Design review of a minibinder against a MarR family regulator

The starting design is an 86-residue minibinder that lays its strands across a helical surface of the target, a MarR family DNA-binding transcriptional regulator from Alphaproteobacteria. Every structure and binding outcome described here is computed, not measured.

Target sequence: MNDDSVRGDGAVQPVFDLTQFTPYKLALAAQLLSEALARQYRQRFGISIPDWRVLVHLSHSGGASVRDIETSVVMEKSKVSRAASRLEGRGLVAKRPHPEDKRLVHLSLTPEGQALVAEIQPLALTLQAQIEADLGAGFADFAKALDLLADKYNLQGG

Starting design: MKEKPAFLVVTVKKENAEKIIKLLEKSNTPKKALELAEEGKIKVTAEDEVLKKFKEGKLRFDSPKPERIYEFGDNVYLLYKVYLKE

On the binder's strands, F7 rests against target T126, A129, Q130 and A133, with L79 also meeting A129. Binder V9, T45, Y70, F72 and Y77 together cover target Q121, P122, L123 and L125, while binder K43 and R68 form salt bridges with target E119 and E132, respectively. A loop and the start of the binder's third helix bring A46, E47 and D48 against target Q40 and R44.

The first candidate, E47D/L51E, is predicted to strengthen binding. The shorter D47 stays against target Q40, and position 51, where leucine had no stable contact, now forms a salt bridge with target R44. A second carboxylate near this arginine is a plausible cause, although the two mutations are not separated here. Both are carried forward.

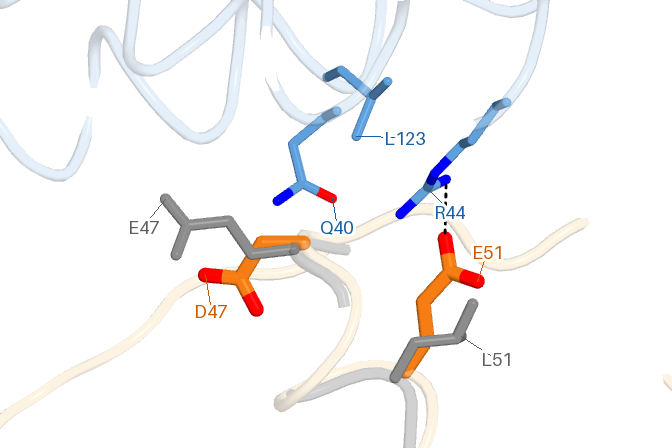
E47D/L51E is shown near target Q40, R44 and L123, with old side chains in gray, new ones in orange and target residues in blue. Only one of the repeated predictions is pictured each time, with dashes for its possible hydrogen bonds; the text goes by what most predictions agree on, which may be fewer bonds.

With F7Y/L79V, predicted affinity is lower than for the best design so far. The tyrosine reaches the same target residues as phenylalanine, but the smaller valine in the fifth strand only grazes target A129. Looser packing there may be the cost, and the pair is dropped.

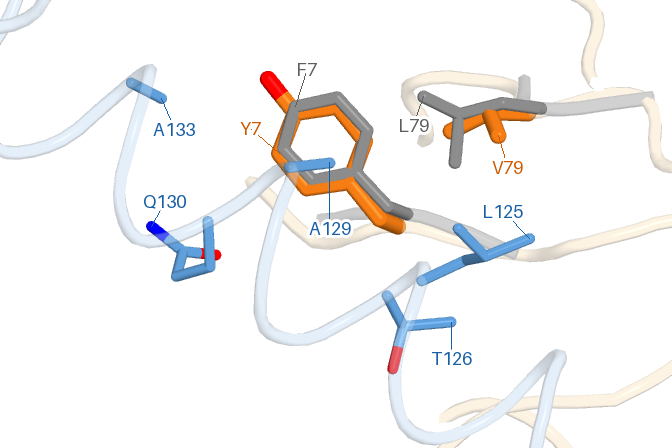
F7Y/L79V is shown with target L125, T126, A129, Q130 and A133.

A46S leaves predicted binding about the same. This loop residue hydrogen-bonds to target R44 through its backbone, which serine does just as alanine did. The design retains A46.

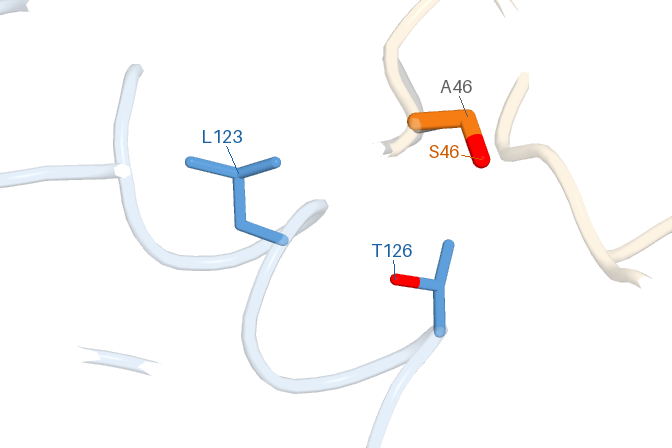
A46S is shown beside target L123 and T126.

L23E/D47E is also level by the score. Position 23 in the binder's first helix has no lasting target contact as either residue, and either acid at position 47 lies against target Q40. This suggests that L51E supplied the earlier gain. Neither new mutation is kept.

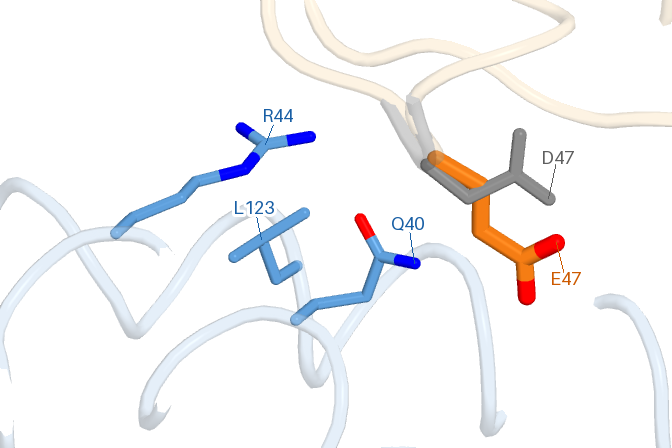
D47E is shown with target Q40, R44 and L123.

F7H/D48W is computed to be unfavorable. Histidine keeps target T126 and A129 but loses Q130 and A133. Tryptophan retains the backbone hydrogen bond to target Q40, adds another hydrogen bond to it and leans on Q40 and R44, but gives up the salt bridge with R44. Either loss could outweigh the new contacts, and the pair is set aside.

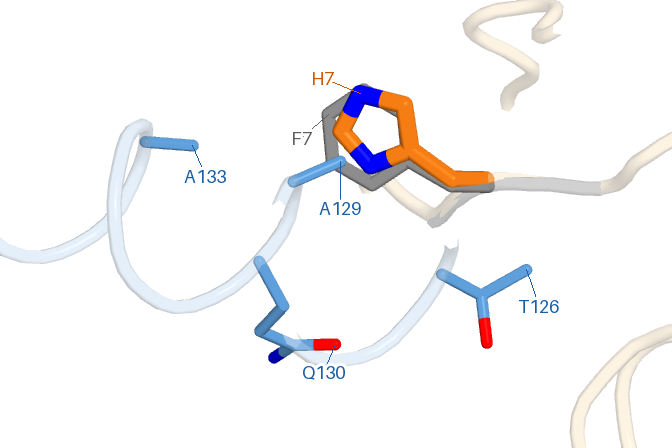
F7H is shown against target T126, A129, Q130 and A133.

F7Y/R68A is predicted to weaken binding. The ring at position 7 keeps its neighbors, whereas alanine in the fourth strand removes the salt bridge with target E132. That missing charge pair is the likelier explanation. F7 and R68 stay.

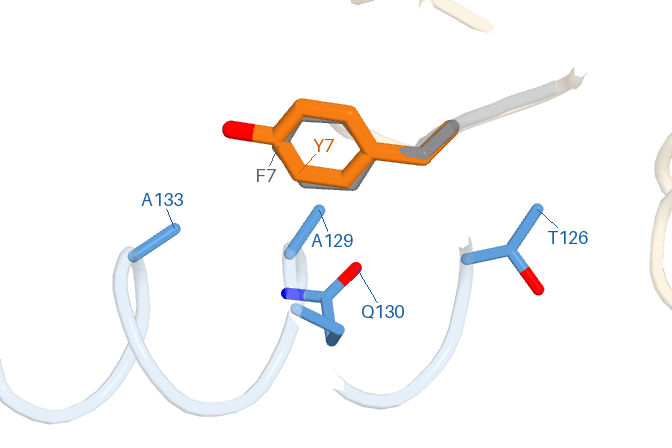
F7Y is shown with target T126, A129, Q130 and A133.

Y70M/F72S makes little difference to predicted affinity and is not adopted. Methionine takes over the contact with target L125, while serine scarcely reaches target Q121. At this stage, neither aromatic ring on the fourth strand appears essential.

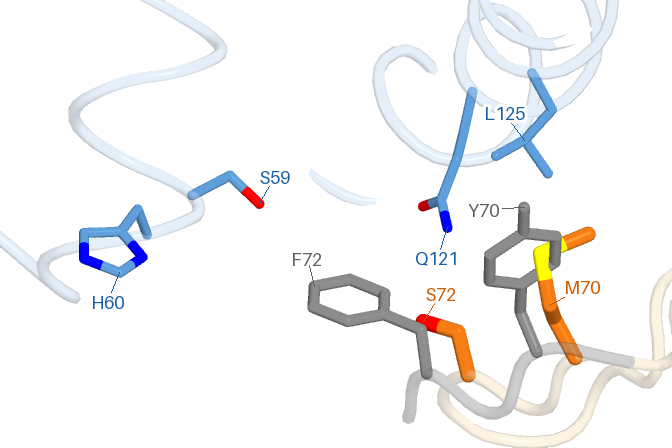
Y70M/F72S is shown near target S59, H60, Q121 and L125.

T45P/Y70V is far inferior by the score and is discarded. Proline keeps target P122 but loses L123, and valine still meets target L125. Elsewhere, binder D48 and E51 both lose their salt bridges with target R44, and binder F7 leaves target T126. New contacts from binder F72 to target V117 and A118, and from binder Y77 to the A118 backbone, do not compensate. Proline lacks an amide hydrogen and restricts the backbone, so it may distort the second strand and shift the whole interface.

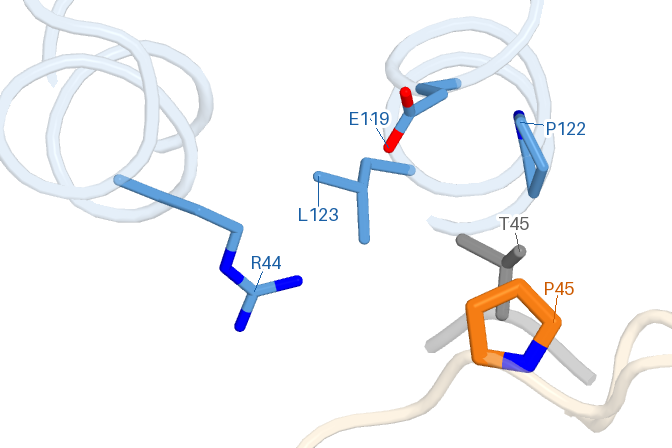
T45P is shown with target R44, E119, P122 and L123.

For A46Y/F72E, predicted affinity is much lower. The backbone hydrogen bond from position 46 to target R44 survives, but binder E51 loses its salt bridge with that arginine. Glutamate at 72 replaces ring packing against target Q121 with a hydrogen bond. Bulk in the loop, a charge in place of the ring, or both may be responsible, and neither mutation is retained.

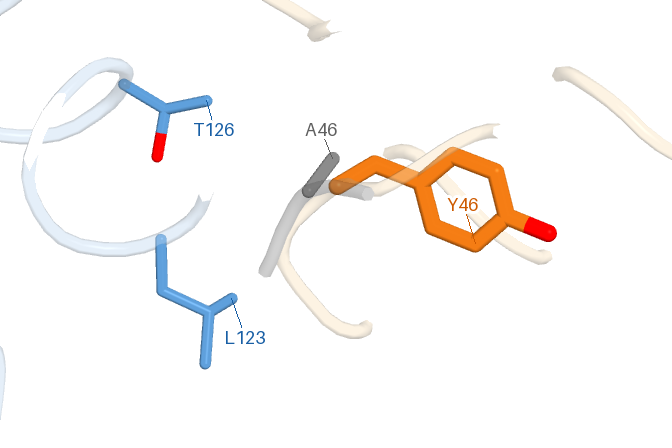
A46Y is shown beside target L123 and T126.

F7L/A46E is computed to be strongly unfavorable and is rejected. It removes an aromatic ring from the first strand and adds an acid beside binder D47 and D48. The binder cannot be placed reliably on the target, so there are no contacts to explain the result.

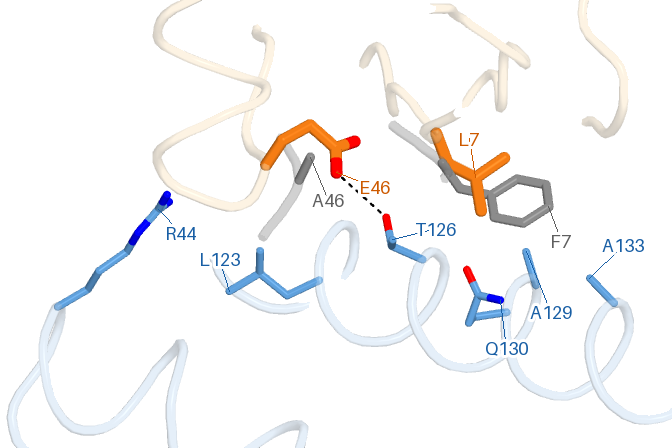
F7L/A46E is shown with target R44, L123, T126, A129, Q130 and A133.

Y70K raises predicted affinity and joins the best design so far. Lysine lies against target L125 as tyrosine did, presumably using the hydrocarbon part of its side chain. The new contacts arise on the neighboring strand, where binder Y77 hydrogen-bonds to the backbone of target A118 and binder L79 reaches target T126. The lysine may let the sheet settle into a better fit.

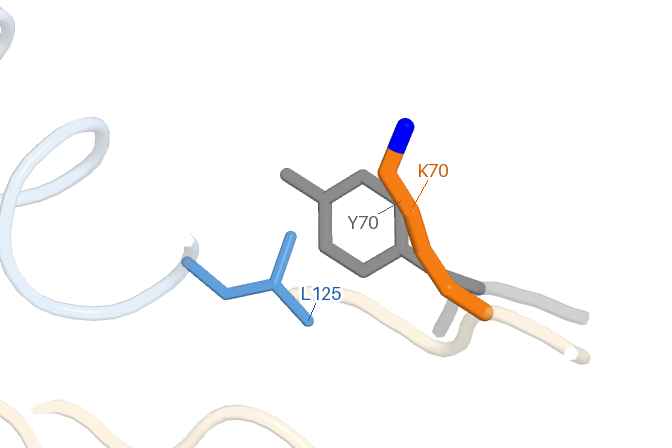
Y70K is shown next to target L125.

E51D is predicted to weaken binding. Aspartate has the same charge but is one methylene shorter, and the salt bridge with target R44 disappears, as does the hydrogen bond from binder Y77 to target A118. Reach seems to matter along with charge at this helix position, and E51 stays.

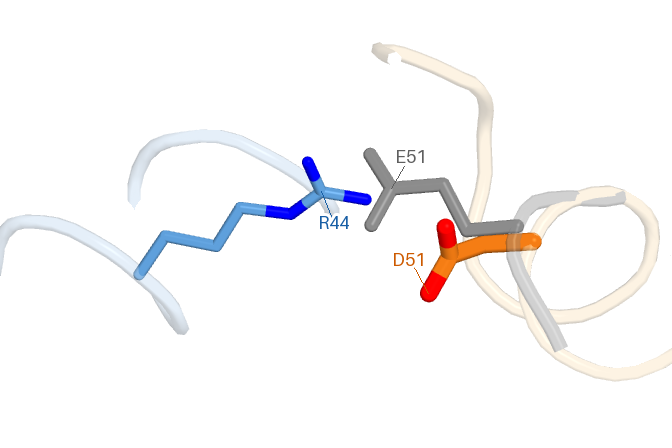
E51D is shown with target R44.

K70R/L79F is far inferior by the score. Both side chains grow, at positions that faced target L125, T126 and A129. Crowding is conceivable, but the modelled complex is too uncertain to show a cause. The design keeps K70 and L79.

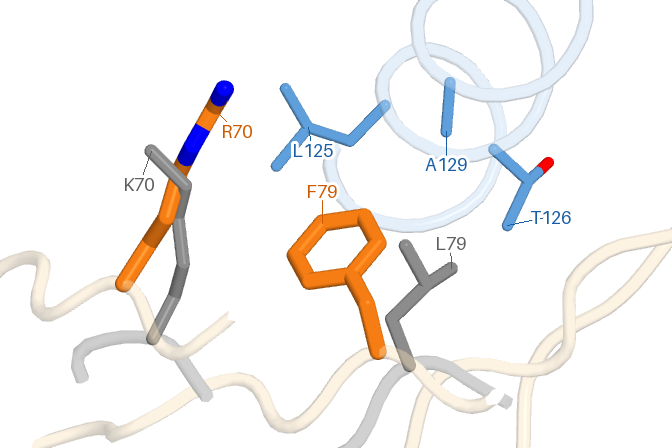
K70R/L79F is shown near target L125, T126 and A129.

P5L/N75L is computed to be favorable, and both mutations are carried forward. In the first strand, position 5 trades a backbone hydrogen bond to target Q130 for glancing contact with Q130 and A133. In the fifth, position 75 only brushes target A118 before and after. These contacts do not explain the gain, though leucine generally suits a strand better than proline or asparagine does.

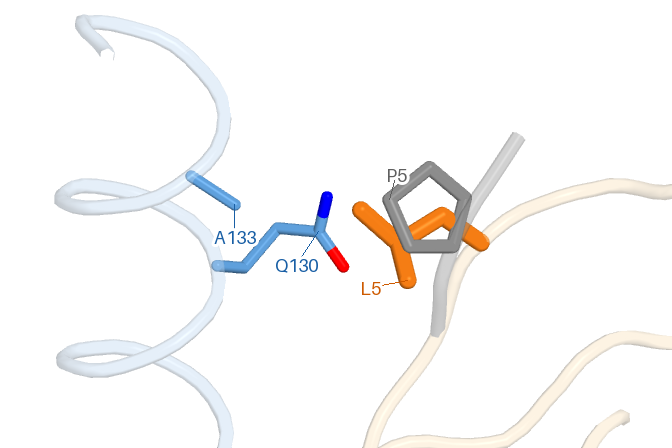
P5L is shown beside target Q130 and A133.

With F7Y/F72L, predicted affinity is lower. Position 7 keeps its contacts. Binder F72 by now spans target V117, A118 and Q121, whereas leucine only skims Q121, and binder Y77 loses a hydrogen bond to that glutamine. The reduced coverage probably accounts for the decline, and the pair is dropped.

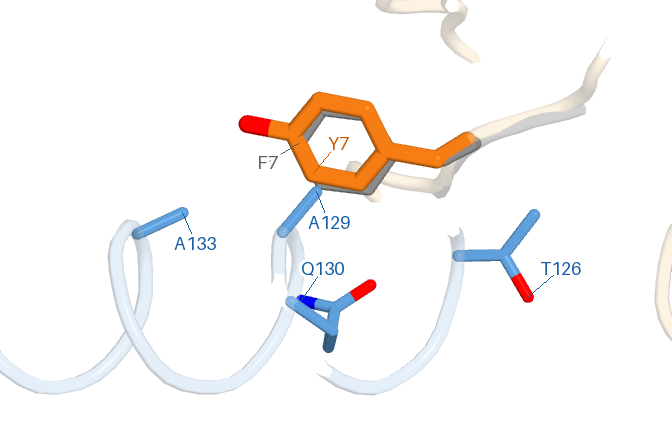
F7Y is shown against target T126, A129, Q130 and A133.

K43Q is computed to be roughly neutral. The salt bridge from the second strand to target E119 gives way to a faint contact, which suggests that this charge pair contributes little. K43 remains.

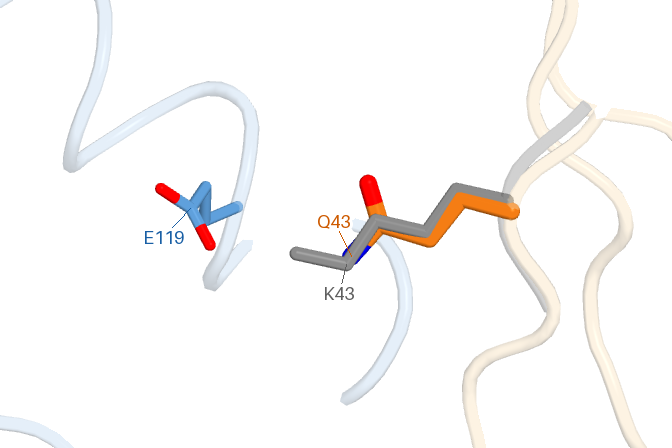
K43Q is shown with target E119.

F7Y alone leaves predicted binding essentially unchanged and is not adopted. Tyrosine covers target T126, A129, Q130 and A133 as phenylalanine does, although binder F72 slips off target V117. This points to L79V, R68A and F72L as the likely liabilities in the earlier pairs, most directly for F72L, which was tried on this same design.

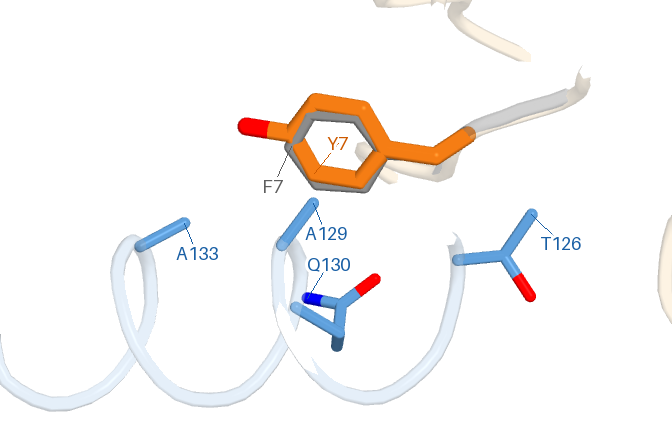
F7Y is shown near target T126, A129, Q130 and A133.

K70R/L79R is inferior by the score and is not kept. R70 makes only marginal contact with target L125. R79 hydrogen-bonds to the L125 backbone and still meets target A129, but loses T126, while binder D47 comes away from target Q40. Long, charged side chains may fit this largely nonpolar patch poorly as a pair, though their separate effects are unknown.

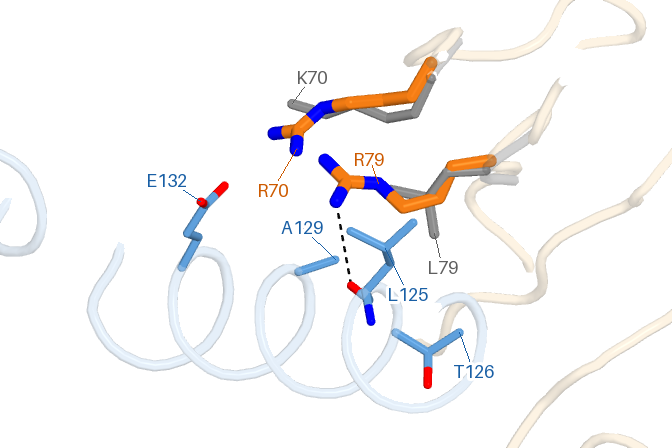
K70R/L79R is shown with target L125, T126, A129 and E132.

The best design overall carries P5L/E47D/L51E/Y70K/N75L. Its predicted affinity is much higher than that of the starting design, and its interface is modelled with confidence.

Final design: MKEKLAFLVVTVKKENAEKIIKLLEKSNTPKKALELAEEGKIKVTADDEVEKKFKEGKLRFDSPKPERIKEFGDLVYLLYKVYLKE

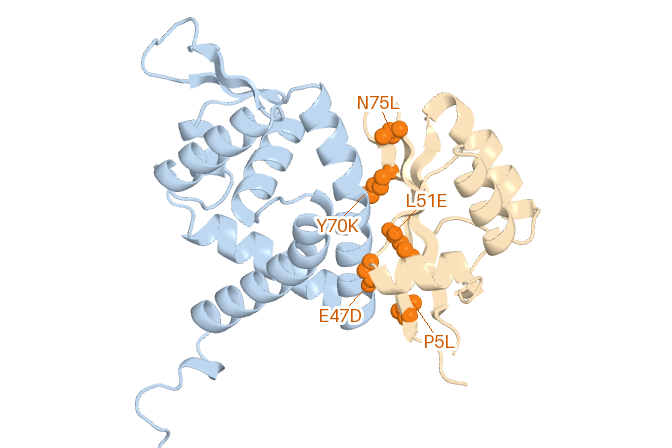
The final complex is shown with the target in pale blue, the binder in pale orange and the side chains that differ from the start as orange spheres.

The predictions favor a binder that covers the target helix from V117 to A133 with a sheet and presents acids to target R44. On the binder, that means aspartate at 48 and the longer glutamate at 51, either acid at 47, and a small residue such as alanine or serine at 46. The sheet does best with phenylalanine or tyrosine at 7 and leucine at 79 over target T126 and A129, lysine at 70 against target L125, and, in the final setting, phenylalanine at 72 over target V117, A118 and Q121. Binder V9, T45 and Y77 surround target P122, although V9 and Y77 were never varied. Leucines at 5 and 75 help as a pair, and the salt bridge from binder R68 appears to matter more than the one from K43.

The clearest thing to avoid is losing a salt bridge to target R44, since every candidate seen to lose one has lower predicted affinity. The predictions also disfavor proline at binder position 45, tyrosine or glutamate at 46, histidine or leucine at 7, and valine, phenylalanine or arginine at 79, with the caution that each was tried only alongside another mutation.